Side-chain substitutions in a minibinder designed against ribonuclease VapC

The target was VapC from Rhizobiaceae, a member of a ribonuclease family known from bacterial toxin–antitoxin systems. The site was a largely helical surface with adjoining loops, mixing hydrophobic and charged side chains.

Target sequence, possibly one domain of the protein: MPQRIYVDSNIFIYLIDGDDDTRRRALSALEEFDRQNANMFTSELTIAECTIAPIRDQRTDIVAAFHGLLEDPKIVELMAITRDTLGLAANMAARLRLKLPDAIHVATAETLSCGVFLTNDRGIRAPAGIEIRQI

Starting binder, 83 residues: MSKEEKKEKTEEIIEELKKLLEKQEEILIEQVREEIREIGKENGESEEEIEKKVEFAVKFIKGFFAILLLRLMRVLRREANEQ

Backbone model:
């Protein structure tokens, strides 16, 4: 079966708005999973997290780039945040002591049965069955 | 052609695509860098102001090419896997 991976907001931020080293590491990690024909998922929360800074900086070109990337089903499947997701996220935030945005990402990954959570966040925690993979 | 041979051919195509896109990216970056510097000097901008504009433009171009490469790789590998 193809692997199912969840891609955290910071990976996409590095891809579009990172320095050369972090962009290269983000692209390399994504390519490695692409060679394995992985199904790649993220959340609509990712749109908000990726675009806050460029909106503040009035960089409409960067905002458009994030929308183009995240809404392209050839690259990644973008998942809606449902009430069920939020309920699971609240439970996870309490159990694993996660900040709510992190809990929403991890809950989405669990609902999708993702085996890997790809991130650059060293402090994130996940339930058993989800491997945190740092770039 | 076997499945292994199709995968190898696809990876060869992707490697050539990476080389092509890297070359095009370098050309575009140099053209944009030269243009921003020329305009900035004509407008009397400081070297610091000019280099900030160059940095922003170069980051955008690199992000654009990274997205393009990722999309093309995923399309090519999915097509090879489906055949």
């Amino acid at each position: 079966m193809p692997q199912r991976i969840y891609v955290d907001s910071n990976i996409f931020i590095y891809l579009i708005d990172g320095d050369d080293d972090t962009r290269r590491r983000a692209l390399s990690a994504l390519e490695e999973f692409d060679r394995q024909n992985a199904n790649m998922f993220t959340s609509e929360l990712t749109i908000a997290e990726c675009t806050i800074a460029p909106i503040r900086d009035q960089r409409t070109d960067i905002v458009a780039a994030f929308h183009g990337l995240l809404e392209d089903p050839k690259i990644v499947e973008l998942m809606a945040i449902t009430r069920d997701t939020l309920g699971l996220a609240a439970n996870m935030a309490a159990r694993l002591r996660l900040k709510l945005p992190d809990a929403i990402h991890v809950a989405t990954a669990e609902t999708l049965s993702c085996g890997v959570f790809l991130t650059n966040d060293r402090g994130i925690r996940a339930p058993a069955g989800i491997e945190i993979r740092q770039i | 052609m076997s499945k292994e041979e199709k995968k190898e051919k696809t990876e060869e195509i992707i490697e050539e695509l990476k080389k092509l896109l890297e070359k095009q990216e370098e050309i575009l970056i140099e053209q944009v860098r030269e243009e921003i510097r020329e305009i900035g000097k004509e407008n009397g901008e400081s070297e610091e102001e000019i280099e900030k504009k160059v940095e922003f433009a170069v980051k955008f171009i690199k992000g654009f090419f990274a997205i393009l490469l990722l999309r093309l790789m995923r399309v090519l590998r999915r097509e090879a896997n489906e055949q």

The binder lay across the site mainly with its second helix, while its first helix approached target Glu31 and Arg35. All structures and outcomes here were computed predictions, and none was measured in a laboratory. Each trial altered the binder and was compared with the working design, initially the starting sequence. Substitutions were discarded unless described as kept.

Trial 1 made Arg71→Pro, replacing an arginine that formed a salt bridge with target Asp72 and lay against target Ile75. The predicted affinity was severely compromised. Proline touched target Lys74 and Ile75 but had no charge to offer Asp72. Lacking a backbone NH, it may also have disturbed the helix, and nearby binder Arg74 lost some contacts.

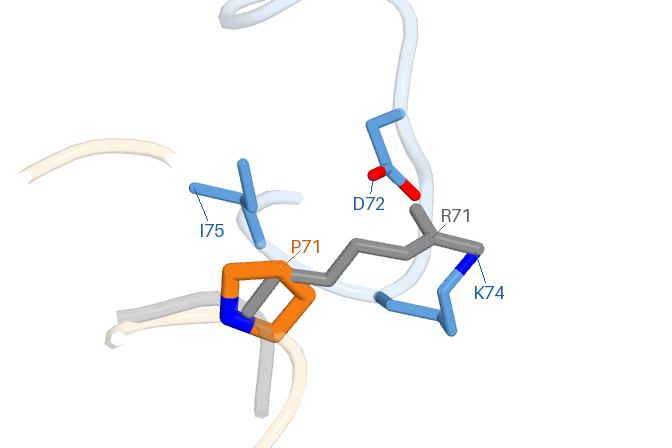
Arg71→Pro beside target Asp72, Lys74 and Ile75, with the old side chain in gray, the new one in orange and target residues in blue. In every panel, a dashed line is a polar contact in that particular model; the description keeps to bonds found in a majority of the models.

Trial 2 combined Arg74→Asn + Arg78→Trp. Arg74 paired with target Asp34, rested on Asp34, Met40 and Ile75, and hydrogen-bonded to the backbone of Ala38, Lys74 and Ile75, whereas Arg78 only grazed target Pro73 and Lys74. Predicted binding was much worse than that of the working design. Asparagine reached only target Asp34 and Lys74, and tryptophan made little contact. The shrunken network at position 74 was the likelier cause, although the two changes were not separated.

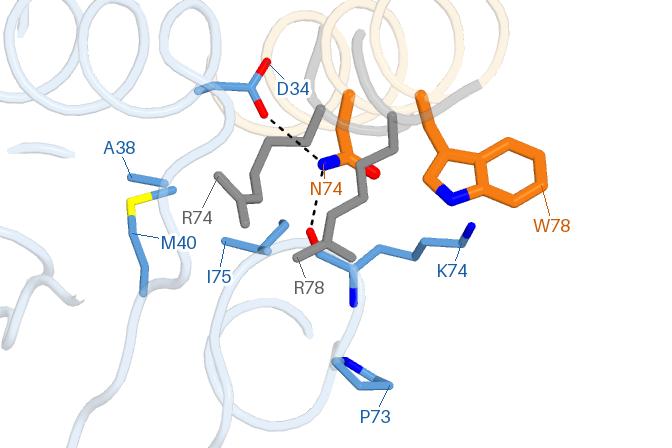
Arg74→Asn + Arg78→Trp with target Asp34, Ala38, Met40, Pro73, Lys74 and Ile75.

Trial 3 introduced Glu11→Asn + Arg71→Thr, at residues that formed salt bridges with target Arg35 and Asp72, respectively. The computed verdict was a loss. Both bridges disappeared, though threonine still met target Ile75. Binder Glu15 took over the pairing with Arg35, so the unpaired Asp72 may have mattered more.

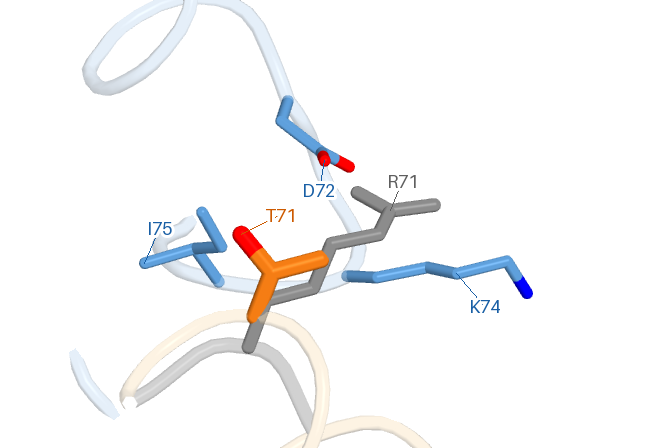
Arg71→Thr near target Asp72, Lys74 and Ile75.

In trial 4, Arg77→Val replaced a residue that bridged target Glu31 and Asp34 and lay along Asp34 and the like-charged Arg35. Afterward, the expected affinity was far lower. Valine contacted target Asp34, Arg35 and Asn37 but could pair with neither carboxylate, which probably outweighed any relief of repulsion from Arg35.

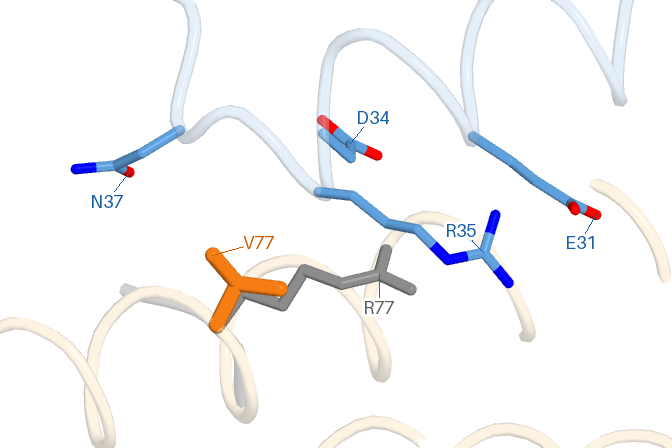
Arg77→Val among target Glu31, Asp34, Arg35 and Asn37.

Trial 5 tested Phe60→Leu + Arg71→Phe. Phe60 had rested on target Asp61 and Ile62, and Arg71 had paired with target Asp72. The two substitutions compromised the modelled affinity. Leucine lost Ile62, while the new phenylalanine lay against target Asp72, Lys74 and Ile75 with no salt bridge. Either loss could have been responsible.

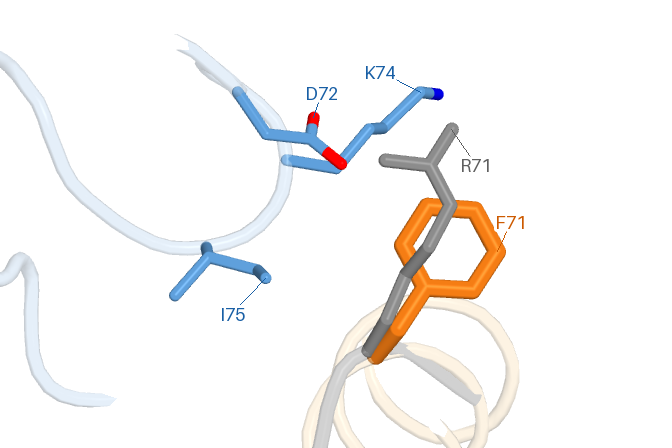
Arg71→Phe with target Asp72, Lys74 and Ile75.

Trial 6 made Lys18→Gly in the first helix, where lysine paired with target Glu31 and sat close to target Arg35. Binding was predicted to be worse than that of the working design. Glycine made no persistent contact with the target. The missing salt bridge was a plausible cause, perhaps compounded by glycine's poor helix propensity.

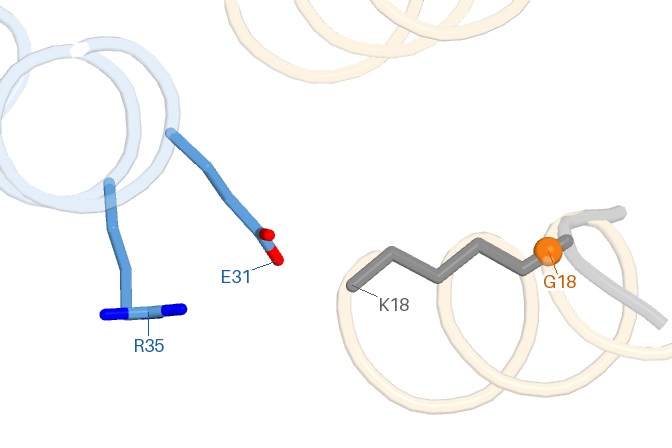
Lys18→Gly opposite target Glu31 and Arg35.

Trial 7 used Arg77→Leu at the arginine that bridged target Glu31 and Asp34. The prediction registered a loss. Leucine stayed against target Asp34 and Arg35 but formed neither bridge, again suggesting that hydrophobic bulk could not replace charge here. The drop was smaller than with valine, possibly because leucine suits a helix better.

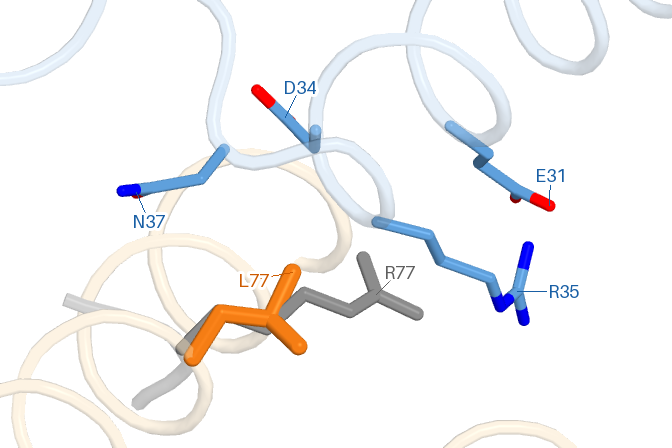
Arg77→Leu among target Glu31, Asp34, Arg35 and Asn37.

Trial 8 combined Ala66→Gln + Arg78→Tyr. Ala66 sat against target Leu15 and Arg23, while Arg78 lay at the fringe of the interface. The computed affinity was much lower. Glutamine retained Arg23 but lost Leu15, tyrosine only brushed target Asn37, and binder Leu70 came away from target Leu30. A long polar side chain may have fitted poorly among these leucines, but tyrosine could have contributed too.

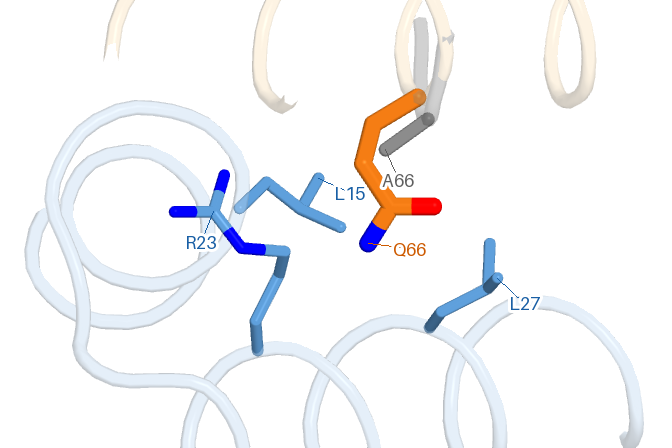
Ala66→Gln beside target Leu15, Arg23 and Leu27.

Trial 9 introduced Lys18→Ala + Phe60→Tyr, at the partner of target Glu31 and the ring resting on target Asp61 and Ile62. The predicted affinity was compromised. Alanine made no lasting contact, and tyrosine kept only Ile62. Since alanine favors helices, the result was consistent with a need for charge at position 18, although the tyrosine confounded that reading.

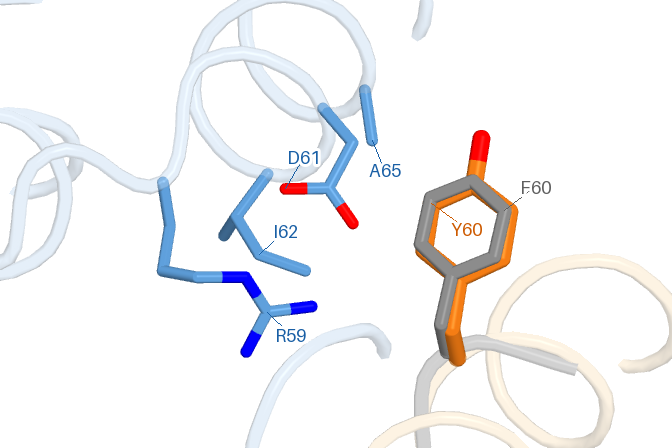
Phe60→Tyr with target Arg59, Asp61, Ile62 and Ala65.

In trial 10, Lys18→Arg exchanged the residue paired with target Glu31. Modelled binding was on par with that of the working design, which stayed unchanged. Arginine formed the same salt bridge and remained near target Arg35, suggesting that either long cationic side chain could serve.

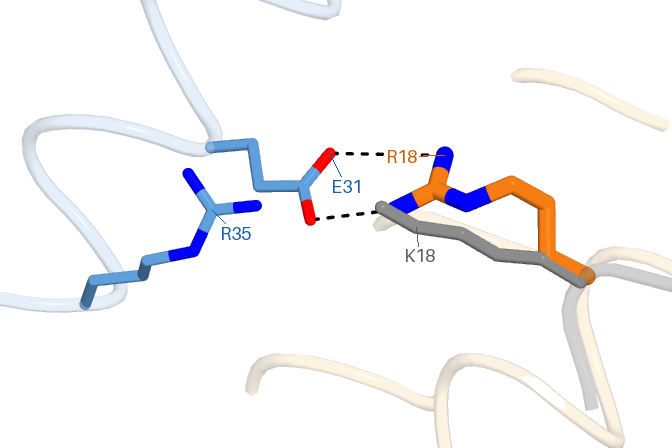
Lys18→Arg opposite target Glu31 and Arg35.

Trial 11 made Arg74→Tyr, at the residue that engaged target Asp34, Met40, Ile75 and the nearby backbone. The computed verdict was a large loss. Tyrosine touched only target Lys74. A rigid, neutral ring apparently could not stand in for a guanidinium group that supplied both a charge and several hydrogen bonds.

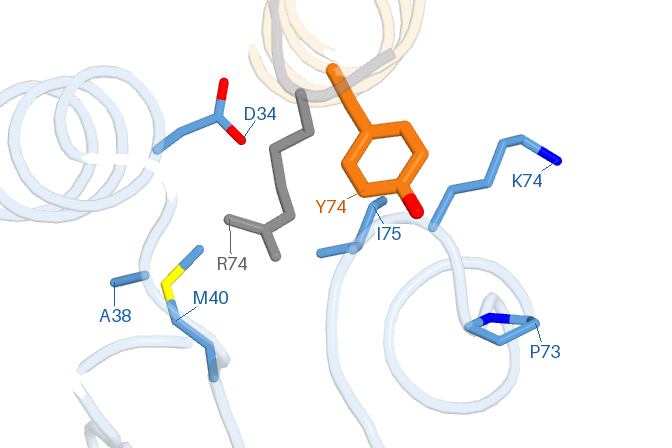
Arg74→Tyr with target Asp34, Ala38, Met40, Pro73, Lys74 and Ile75.

Trial 12 tested Lys62→Asn + Arg71→Gln. Lys62 paired with target Asp20 and lay along target Arg23, and Arg71 paired with target Asp72. The expected affinity was far lower. Asparagine hydrogen-bonded to Arg23 and glutamine to Asp72, but these neutral bonds seemingly did not make up for two salt bridges, even with a new one between binder Lys59 and target Asp17.

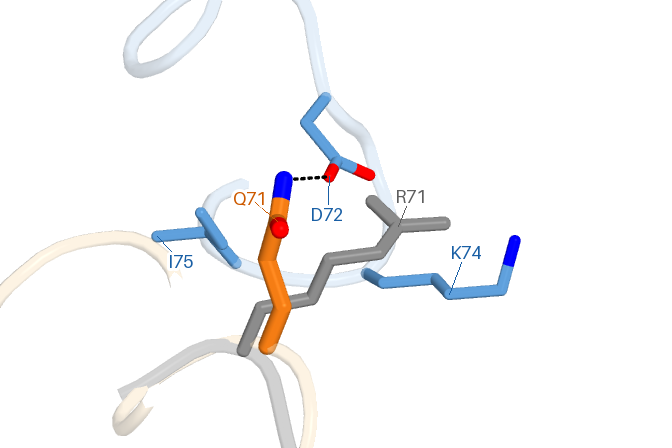
Arg71→Gln near target Asp72, Lys74 and Ile75.

Trial 13 combined Ala66→Val + Arg78→Lys, at the alanine touching target Leu15 and Arg23 and the peripheral arginine near target Pro73 and Lys74. The predicted affinity improved, and both substitutions were kept in the working design. Valine contacted target Leu15 and Leu27, while lysine only skimmed target Asn37. Binder Lys59 also gained contacts with target Asp17 and Ile62, and binder Phe56 a backbone hydrogen bond with target Arg59. Better filling of the hydrophobic patch by valine was a reasonable explanation, but neither change was tested alone.

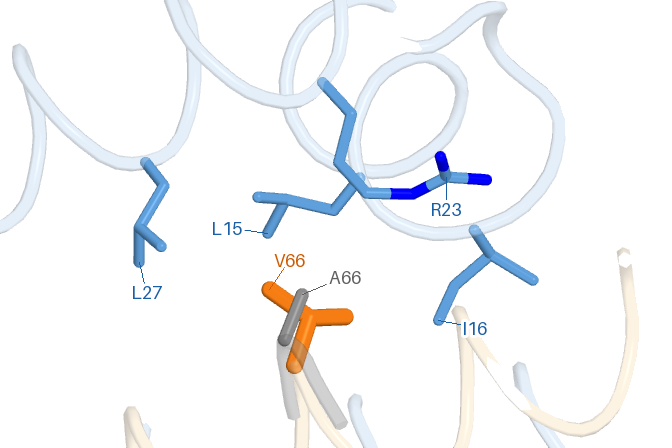
Ala66→Val beside target Leu15, Ile16, Arg23 and Leu27.

Trial 14 made Arg71→Asn, where arginine now touched target Lys74 and Ile75 while still pairing with Asp72. Predicted binding was much worse than that of the working design. Asparagine kept the packing and hydrogen-bonded to Asp72 and Lys74. The salt bridge was gone, as in every other variant at this position, which pointed to the importance of the charge.

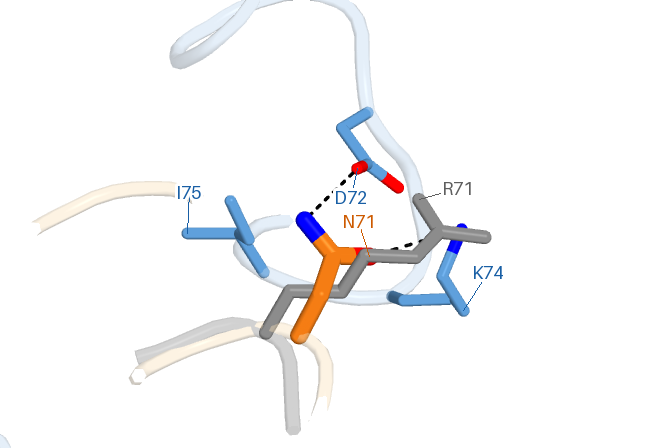
Arg71→Asn with target Asp72, Lys74 and Ile75.

Trial 15 introduced Lys62→Arg, at the lysine that paired with target Asp20 and lay beside the like-charged Arg23. The prediction showed a large loss. Arginine made the same contacts, so these did not explain the result. Elsewhere, binder Lys59 stopped resting on target Ile62, and binder Arg74 on target Asp34.

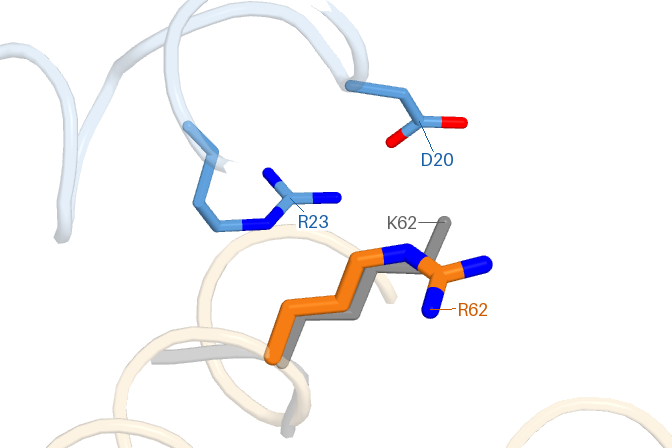
Lys62→Arg next to target Asp20 and Arg23.

In trial 16, Ile67→Phe replaced a side chain nestled among target Ile16, Ala65 and Leu69. The modelled affinity was far lower. Phenylalanine kept Leu69 and reached target Ile75 but left Ile16 and Ala65, and binder Phe56 and Lys59 each lost a contact. The ring was probably too large for the space that isoleucine had filled.

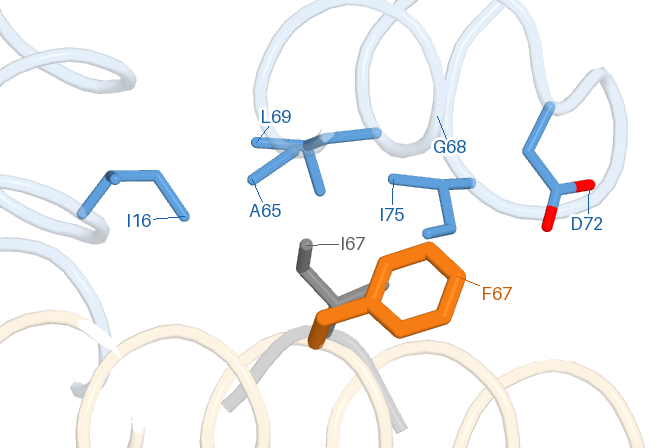
Ile67→Phe among target Ile16, Ala65, Gly68, Leu69, Asp72 and Ile75.

Trial 17 made Arg74→Glu, at the arginine that bound target Asp34 and the backbone of Ala38, Lys74 and Ile75. The predicted affinity was severely compromised. The modelled arrangement was too uncertain for new contacts to be assigned. A carboxylate would presumably have been repelled by Asp34 and unable to donate hydrogen bonds to the backbone.

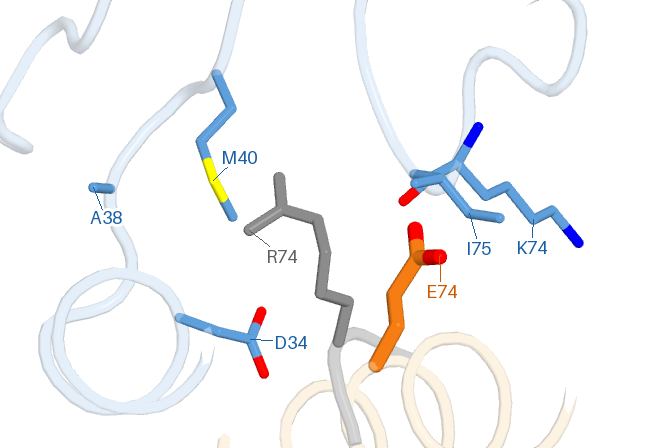
Arg74→Glu with target Asp34, Ala38, Met40, Lys74 and Ile75.

Trial 18 tested Gly63→Ala, where glycine scarcely touched target Ile16. Binding was predicted to be better than that of the working design, and the substitution was kept. Alanine sat against Ile16. Its methyl group probably filled a small gap and may also have steadied the helix.

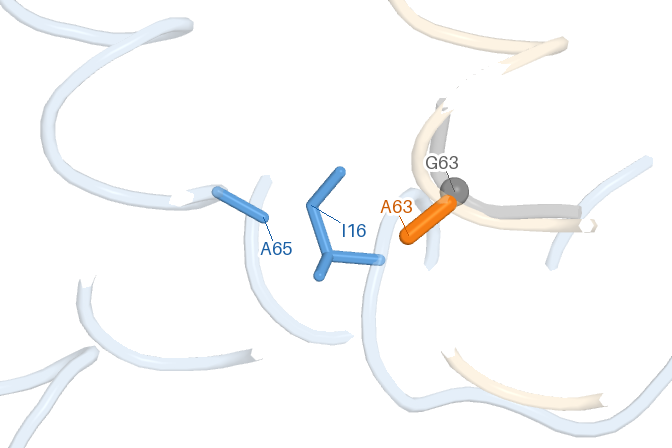
Gly63→Ala near target Ile16 and Ala65.

The best design overall carried Gly63→Ala + Ala66→Val + Arg78→Lys. It was predicted to bind better than the starting design, and its interface was modelled with confidence.

Final binder: MSKEEKKEKTEEIIEELKKLLEKQEEILIEQVREEIREIGKENGESEEEIEKKVEFAVKFIKAFFVILLLRLMRVLRKEANEQ

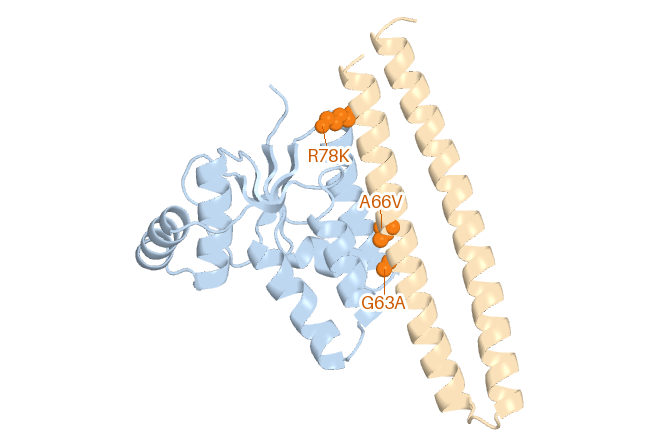
The final complex, with the target in pale blue, the binder in pale orange and the side chains that differ from the start as orange spheres.

The predictions favored a binder that met the target's acidic residues with long cationic side chains. These were Arg74 at target Asp34 and the neighboring backbone, Arg77 at target Glu31 and Asp34, Arg71 at target Asp72, Lys62 at target Asp20, and lysine or arginine in position 18 at target Glu31. Every variant that removed one of these charges had lower predicted affinity, even when it kept packing or hydrogen bonds, and at position 62 arginine was also disfavored.

Against the target's hydrophobic patch, the predictions favored compact aliphatic residues: Ala63 on target Ile16, Val66 on target Leu15 and Leu27, and Ile67 among target Ile16, Ala65 and Leu69. The support for Val66, like that for retaining Phe60 on target Asp61 and Ile62, came only from paired substitutions, and position 78 made little contact with any side chain tried. The predictions argued against proline at binder position 71, an acid at 74, an aromatic ring at 67 or 74 and, more tentatively, a long polar side chain at 66.